The target was the probable Brix domain-containing ribosomal biogenesis protein from the TACK group.

Target sequence: MIIFTTSRYPSQRTRSFIKDLCRVIPGAIKVNRGKSSIIDLSERAIRLGASKLVIIDQIKGNPSRMRFFDVAKTPPEPNPRSILFSGVALRREITEKRVPKVETIEIAFSDDNMKELSNLLGEGMGISVLECPIKTEELGKMDSDVVLFVHLNKRPAISFFLTDPVEELGPRIYIKGVAYLFDRDRDKA

Starting minibinder sequence: QNPLMAGKSLNPEDGVDLLKFFFEELMKYYNEEERKILRKAFEEAKKELEKLIKKSKGKSAEVTMESKVGNNTIRVVVKIAPNGDVTIDIYILN

Backbone model:
Amino acid sequence: MIIFTTSRYPSQRTRSFIKDLCRVIPGAIKVNRGKSSIIDLSERAIRLGASKLVIIDQIKGNPSRMRFFDVAKTPPEPNPRSILFSGVALRREITEKRVPKVETIEIAFSDDNMKELSNLLGEGMGISVLECPIKTEELGKMDSDVVLFVHLNKRPAISFFLTDPVEELGPRIYIKGVAYLFDRDRDKA
Amino acid sequence: QNPLMAGKSLNPEDGVDLLKFFFEELMKYYNEEERKILRKAFEEAKKELEKLIKKSKGKSAEVTMESKVGNNTIRVVVKIAPNGDVTIDIYILN
């Protein structure tokens, strides 16, 4: 089980993005950030039975970064690597269809170049990652209800696909890169 | 020695934006006069990265740049891999 939240003072677009993530990721729960510290959020996550915490940061009201915390550890262990976004597309910008009831999710990737990013996502969210790349045409052969697909199409992106029938659910995340910050205060945000 | 900041862009076009992200994070350690110096250092680093992207063309390439800011030297190391990945390491040296 995964807790998703934001940095403080989230925009409407950031709130919508978190809601979209939680609709397509089985076992994901949205928690309002409010004035909670990361320690406060970790304690709440444990009470809810979650082992992972994901924080979505924003720049000028736009989702811009994903940070990962292992909250099953005492104290909570931040991953020093974070994922930087070049942009997102909300579900309403991708599809008009409702999300069906979904129970299972896997991470797949299109190319060996995407494997490292896929492994970071899998570690950060506690989601199983395939060992080998797949083609988009193979999404329908996967056993999970939803696939988090890490792919390269002109630029790196993360998409969420239903596997039967094969349809993009959204949201979509366009990836700028991976950043490693050795800031002493990185766990305070 | 470990960098204060490190990262990898997953394509060369986003390398300049990754560099900008790191300089904005770096400014948090400095006052407004020092930030003016950092902005100039960023523009020079950006120009060098853009040259490096043009020059590399499927080969690895690297540049190191240094600037004095307050009591520190800021060292920026930029590498381009043959596949076009850009890595950026930033050190604060005394």

All structures and binding outcomes here were predicted by a model rather than measured.

We began with Asp17Leu, in the binder's first helix, and the predicted interaction lost strength against the starting sequence, our initial baseline. The aspartate had rested against the target's Lys176, where a negative side chain made a natural neighbour for a positive one. With leucine, the model could not place the binder reliably, so the loss of that charge match was only a possible explanation. Asp17 stayed.

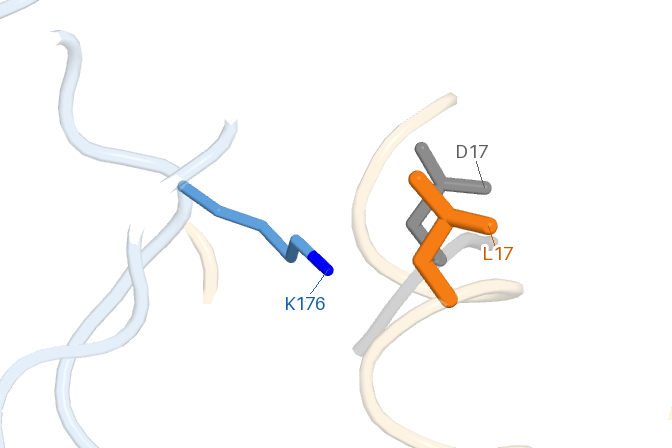
Asp17Leu is shown near the target's Lys176, with the old side chain in gray, the new one in orange and target residues in blue. These views use one predicted model apiece and draw its polar contacts as dashes; the description keeps to bonds found in a majority of the models.

Asn2Arg, in the loop at the binder's N-terminus, was predicted to make a far tighter binder than the baseline. Asparagine had found no lasting partner, whereas arginine lay against the target's Phe182. Its long chain and flat, charged tip suit an aromatic ring, which may explain the gain, even though the binder's Leu10 lost contact with the target's Ile175. This design became the baseline.

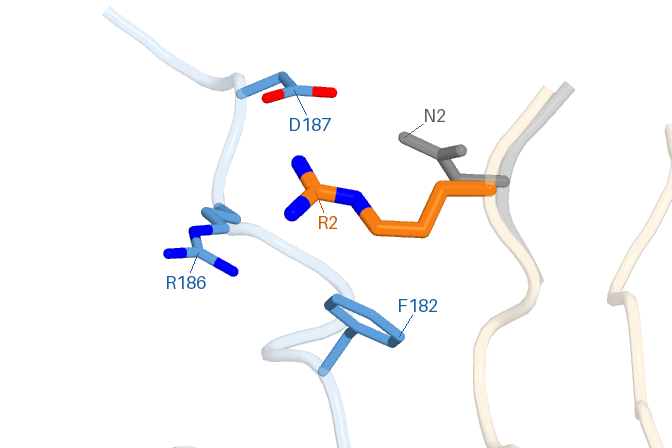
Asn2Arg is shown with the target's Phe182, Arg186 and Asp187.

Compared with that baseline, the binder carrying Leu18Val in the first helix showed a loss of predicted affinity. Leucine had only brushed the target's Leu84 and Lys176. Valine settled against Lys176, and the binder's Phe21 picked up contacts with the target's Arg65 and Ala179, so the contacts did not explain the loss. Valine's general reluctance to sit in a helix may have contributed. Leu18 was retained.

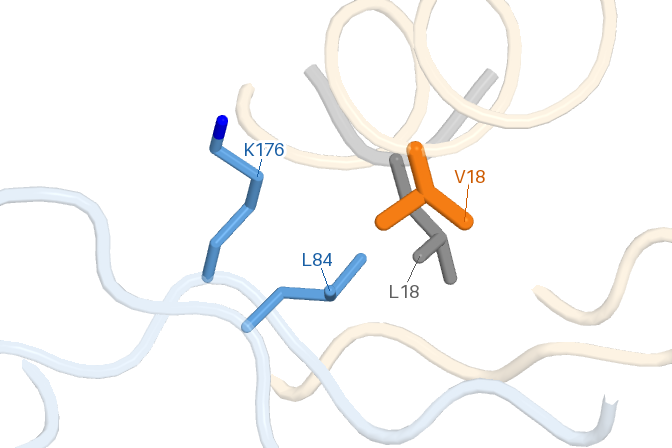
Leu18Val appears beside the target's Leu84 and Lys176.

Next came Ala6Tyr, in the binder's first strand, which the model placed about level with the baseline. Alanine had made a backbone hydrogen bond with the target's Tyr180. Tyrosine kept it and laid its ring against Tyr180 and Phe182, while the binder's Phe21 gained contact with the target's Ala179. The extra packing brought no clear benefit, suggesting that the backbone did the main work here. The mutation was set aside.

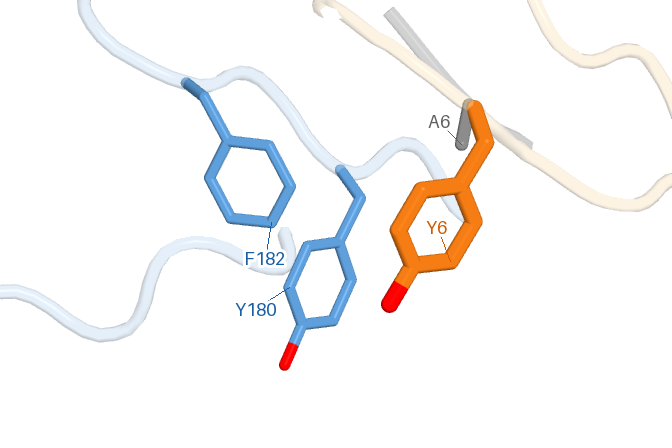
Ala6Tyr is drawn with the target's Tyr180 and Phe182.

With Asp85Ile, in the binder's fourth strand, predicted binding appeared enhanced. Aspartate had formed a hydrogen bond with Asn113, in a target helix, and isoleucine only grazed that residue. The contacts alone therefore gave no reason for the improvement. One possibility was that holding a charged group near the target cost more in lost hydration than the bond repaid. Ile85 joined Arg2 in the baseline.

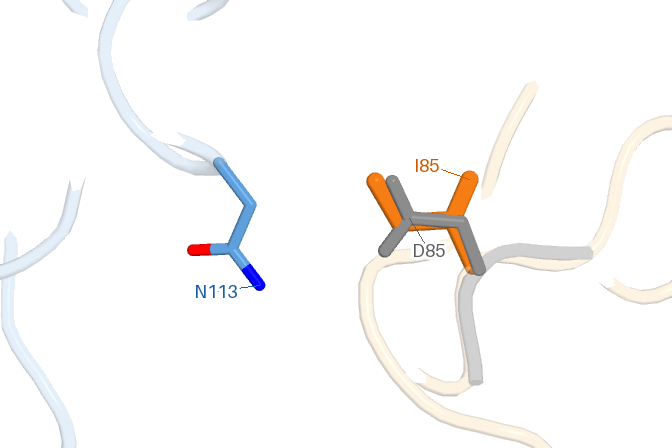
Asp85Ile is shown next to the target's Asn113.

The Asn11Met design, altered in the loop after the binder's first strand, roughly kept the baseline's predicted strength. Asparagine had made glancing contact with the target's Pro156. Methionine, longer and more hydrophobic, lay against both Arg155 and Pro156, and the binder's Pro3 gained contact with the target's Phe182. Once again, touching more of the target made little difference, and Asn11 remained.

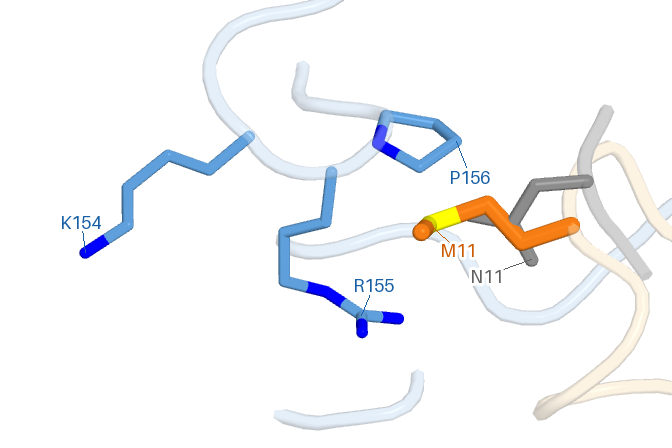
Asn11Met appears with the target's Lys154, Arg155 and Pro156.

Leu10Glu, one position earlier in that loop, was predicted to make a far looser binder than the baseline. Both leucine and glutamate rested on the target's Pro156, so the partner stayed the same while the chemistry changed. A proline ring offers a nonpolar surface and nothing to compensate a charge, and leucine probably covered it much better. The mutation was dropped.

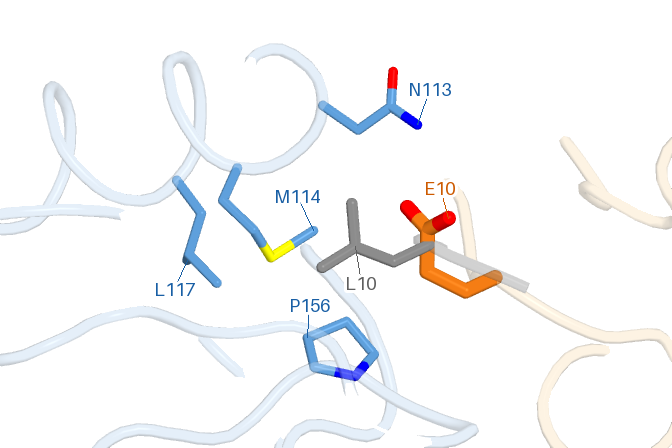
Leu10Glu is shown among the target's Asn113, Met114, Leu117 and Pro156.

Relative to the baseline, the binder carrying Leu10Thr showed a large loss of computed affinity. Threonine also kept the contact with the target's Pro156, and it carried no charge, so charge could not be the whole story at this position. Being shorter, partly polar and branched close to the backbone, it plausibly filled the space less well than leucine. Leu10 stayed in place.

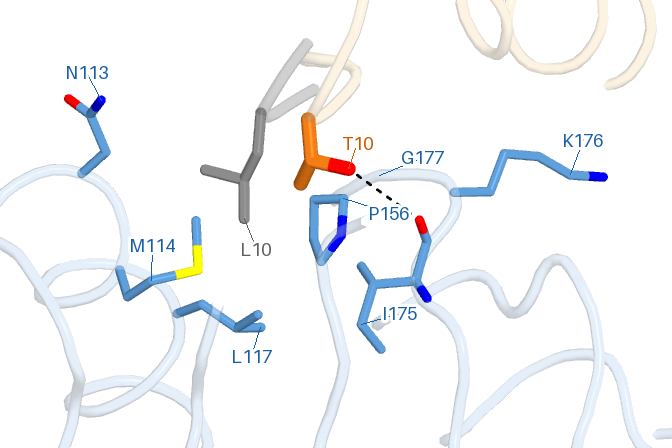
Leu10Thr is drawn with target residues including Met114, Leu117, Pro156 and Ile175.

Back in the binder's first helix, the model placed Phe21Val far below the baseline. Phenylalanine had spanned the target's Leu84 and Leu181, both strand residues, whereas valine reached only Leu84. Farther along the helix, the binder's Tyr29 also lost its contact with the target's Arg184. Hydrophobic character alone seemed insufficient, and the reach of the ring may have helped seat the whole helix. Phe21 was kept.

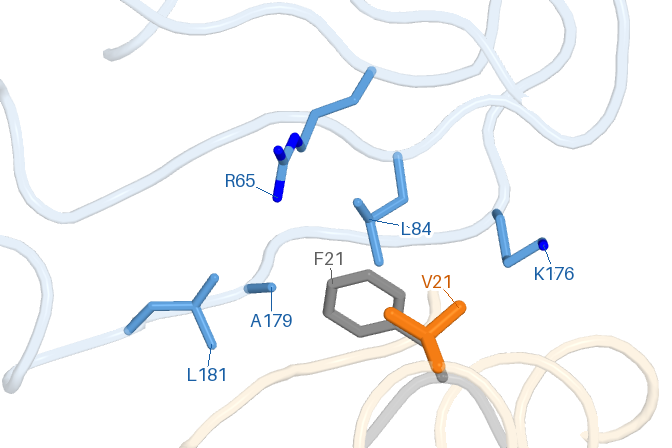
Phe21Val is shown with the target's Arg65, Leu84, Lys176, Ala179 and Leu181.

In the presence of Lys8Tyr, in the binder's first strand, modelled binding appeared enhanced. Lysine had formed a salt bridge with the target's Glu116 and a backbone hydrogen bond with Val178. Tyrosine preserved the backbone bond and exchanged the salt bridge for packing against both residues, while the binder's Ala6 settled against the target's Tyr180. Surface salt bridges often contribute little because water competes for the charges, so a broad ring touching both the target's helix and its strand may have been worth more. Tyr8 entered the baseline alongside Arg2 and Ile85.

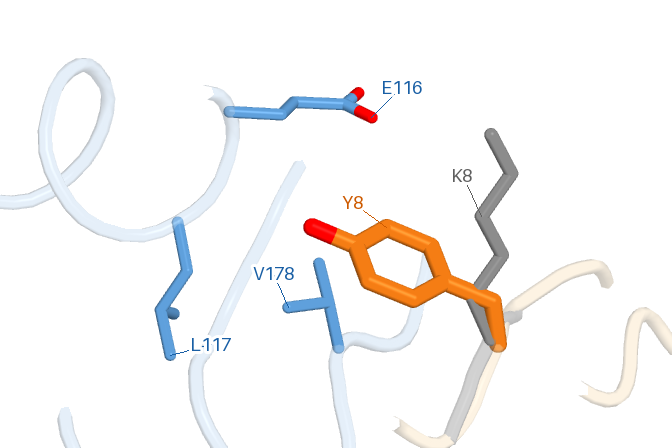
Lys8Tyr appears with the target's Glu116, Leu117 and Val178.

The interaction made by the Tyr29Arg design, changed in the binder's first helix, was predicted to be about as strong as the baseline's. Tyrosine had made a hydrogen bond to Asp183 in a target loop, and arginine replaced it with a salt bridge. Either side chain could apparently serve that carboxylate, with no clear reward for a full positive charge. The baseline kept Tyr29.

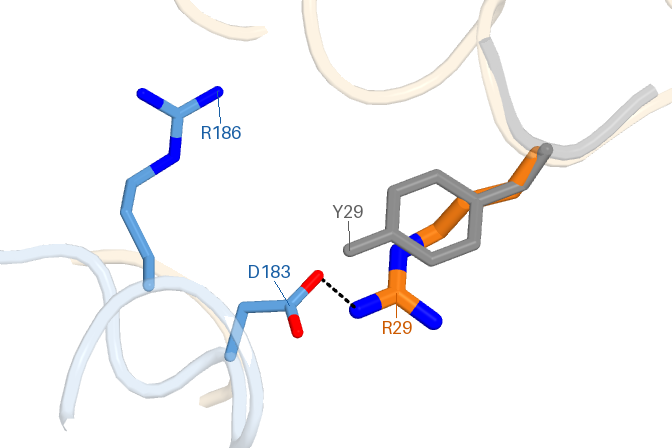
Tyr29Arg is drawn beside the target's Asp183 and Arg186.

Lys28Val, next door in the same helix, left the binder neither clearly tighter nor looser in the prediction. Lysine had only skimmed the target's Arg186, another positive residue, and valine made no consistent contact with the target. There seemed to be little to gain or lose at this edge of the interface, and the mutation was not carried forward.

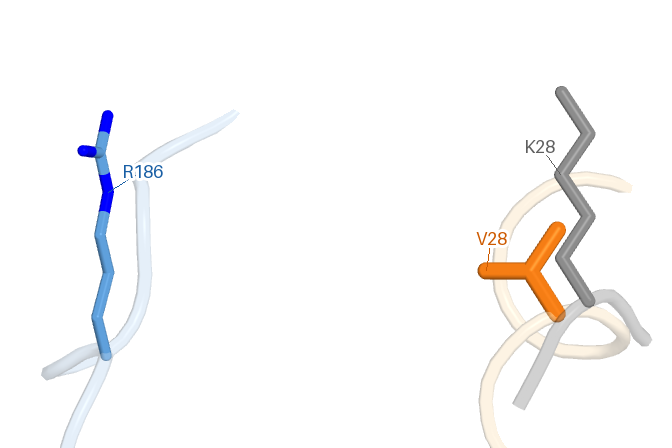
Lys28Val is shown with the target's Arg186.

In comparison to the baseline, the binder carrying Tyr8Ser showed a loss of predicted affinity. Serine maintained the strand's backbone hydrogen bond with the target's Val178, but the ring's packing against Glu116 and Val178 disappeared, as did that of the binder's Ala6 against the target's Tyr180. Serine was presumably too short to do what either tyrosine or lysine had done, which suggested that the side chain mattered here in addition to the backbone. Tyr8 was retained.

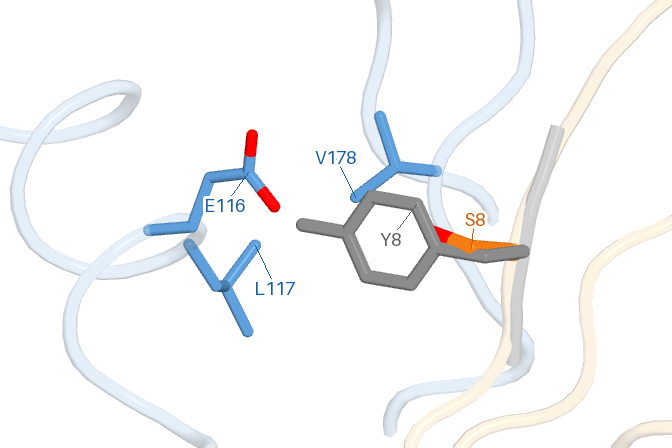
Tyr8Ser is shown near the target's Glu116, Leu117 and Val178.

On the same strand, the calculation put Ala6Arg roughly level with the baseline. The backbone hydrogen bond with the target's Tyr180 survived, although arginine did not reproduce alanine's packing against that residue. Tolerance of a long, charged side chain fitted the idea that this position contributed mostly through its backbone. The baseline was unchanged.

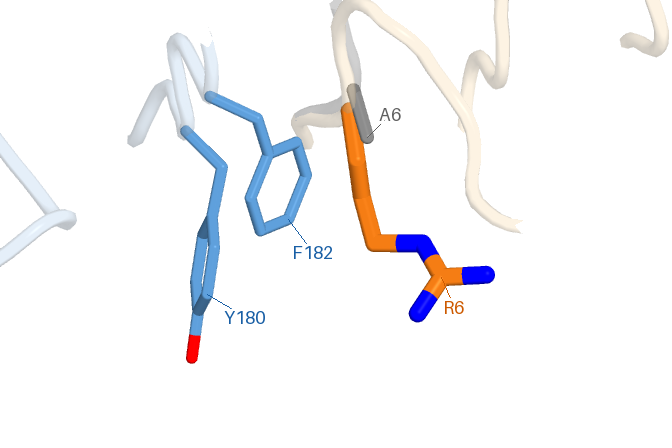
Ala6Arg appears alongside the target's Tyr180 and Phe182.

With Ala6Ile, predicted binding appeared essentially unaffected. Isoleucine kept both the backbone bond and the packing with the target's Tyr180, and it also reached Phe182. Small, aromatic, charged and branched side chains had now all performed similarly at this position, and what they shared was that backbone bond. Ala6 stayed.

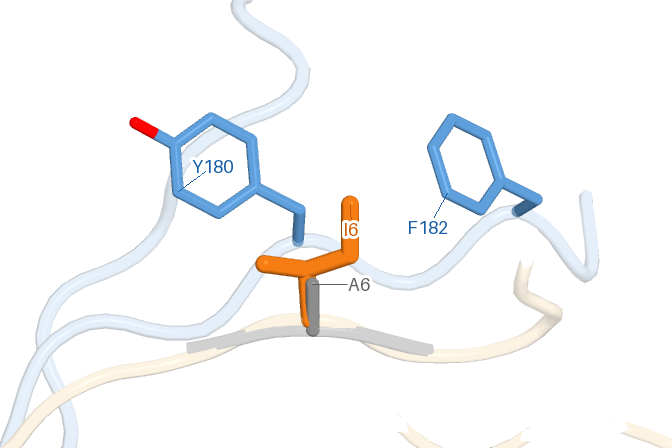
Ala6Ile is drawn next to the target's Tyr180 and Phe182.

Returning to the loop after that strand, the Leu10Asp design lost a great deal of predicted strength against the baseline. Leucine had leaned on the target's Pro156, but with aspartate the model found no dependable arrangement of the complex, leaving no new contacts to interpret. A short, charged side chain was probably a poor substitute for leucine's nonpolar bulk. The mutation was discarded.

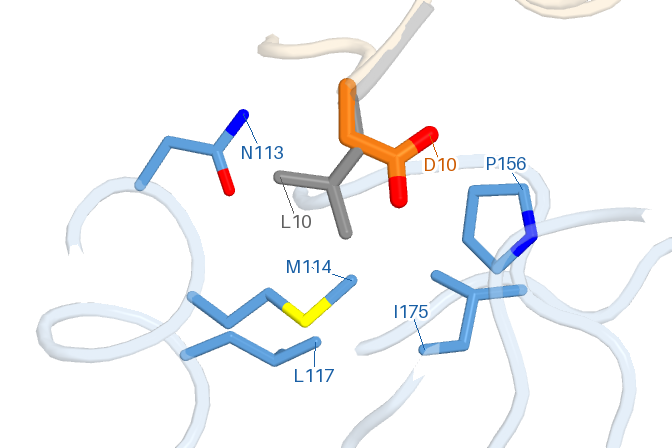
Leu10Asp is overlaid on the baseline's pose, with the target's Asn113, Met114, Leu117, Pro156 and Ile175.

Leu10Val, at the same loop position, was predicted to make the binder far looser than the baseline. Valine held on to the target's Pro156 and added Met114, and the binder's Leu4 gained contact with the target's Arg184, so the contacts did not account for the drop. Taken with glutamate, threonine and aspartate, the result suggested that the site depended on leucine's particular length and shape, which even another hydrophobic residue failed to supply. Leu10 was kept.

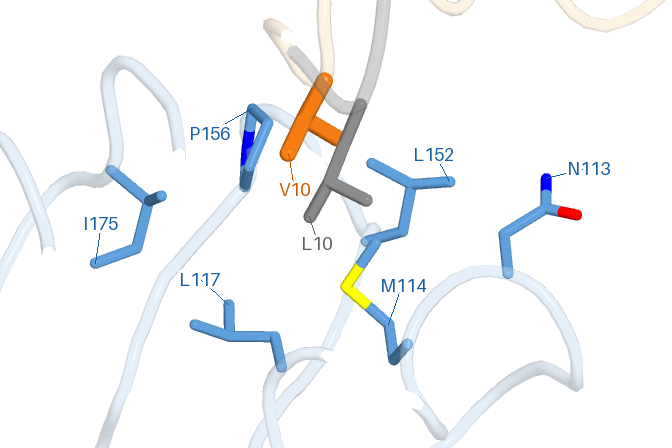
Leu10Val is shown among the target's Asn113, Met114, Leu117, Leu152, Pro156 and Ile175.

The best design overall thus carried Asn2Arg, Lys8Tyr and Asp85Ile. It was predicted to bind far better than the starting sequence, and its interface was modelled with confidence.

Final binder sequence: QRPLMAGYSLNPEDGVDLLKFFFEELMKYYNEEERKILRKAFEEAKKELEKLIKKSKGKSAEVTMESKVGNNTIRVVVKIAPNGIVTIDIYILN

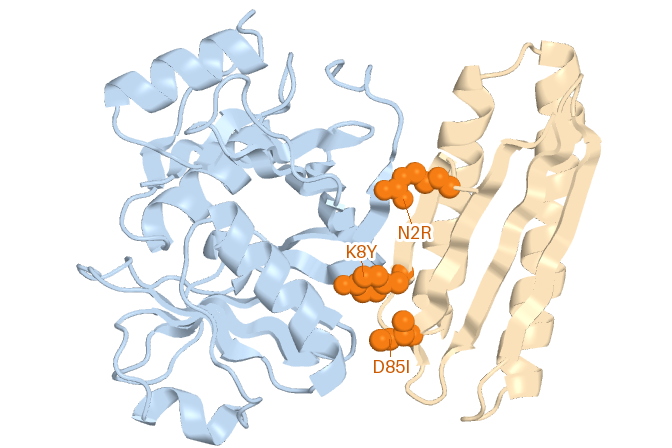
The whole final complex is shown with the target in pale blue, the binder in pale orange and the side chains changed by Asn2Arg, Lys8Tyr and Asp85Ile as orange spheres.

So what did this target want from a binder? The predictions favored a strand paired with the target's own, through backbone hydrogen bonds from binder positions 4, 6 and 8 to the target's Phe182, Tyr180 and Val178. Position 6 accepted every side chain tried, while position 8 did best with an aromatic ring against the target's Glu116 and Val178. The most sensitive binder positions tested were 10, which called for leucine against the target's Pro156, and 21, where a large hydrophobic ring was favored near the target's Leu84 and Leu181. The binder's Met5, Phe22 and Glu25 also met the target's Leu181, though they were never varied.

Around that core, the predictions favored a binder with arginine at position 2, although its contact with the target's Phe182 was not evident in the final complex, and with isoleucine over aspartate at 85. They preferred keeping Asp17 and Leu18 near the target's Lys176, and allowed tyrosine or arginine at 29 opposite the target's Asp183. The predictions argued against shortening or charging the binder's Leu10, shrinking its Phe21 or Tyr8, and assuming that an added contact would by itself raise the predicted affinity.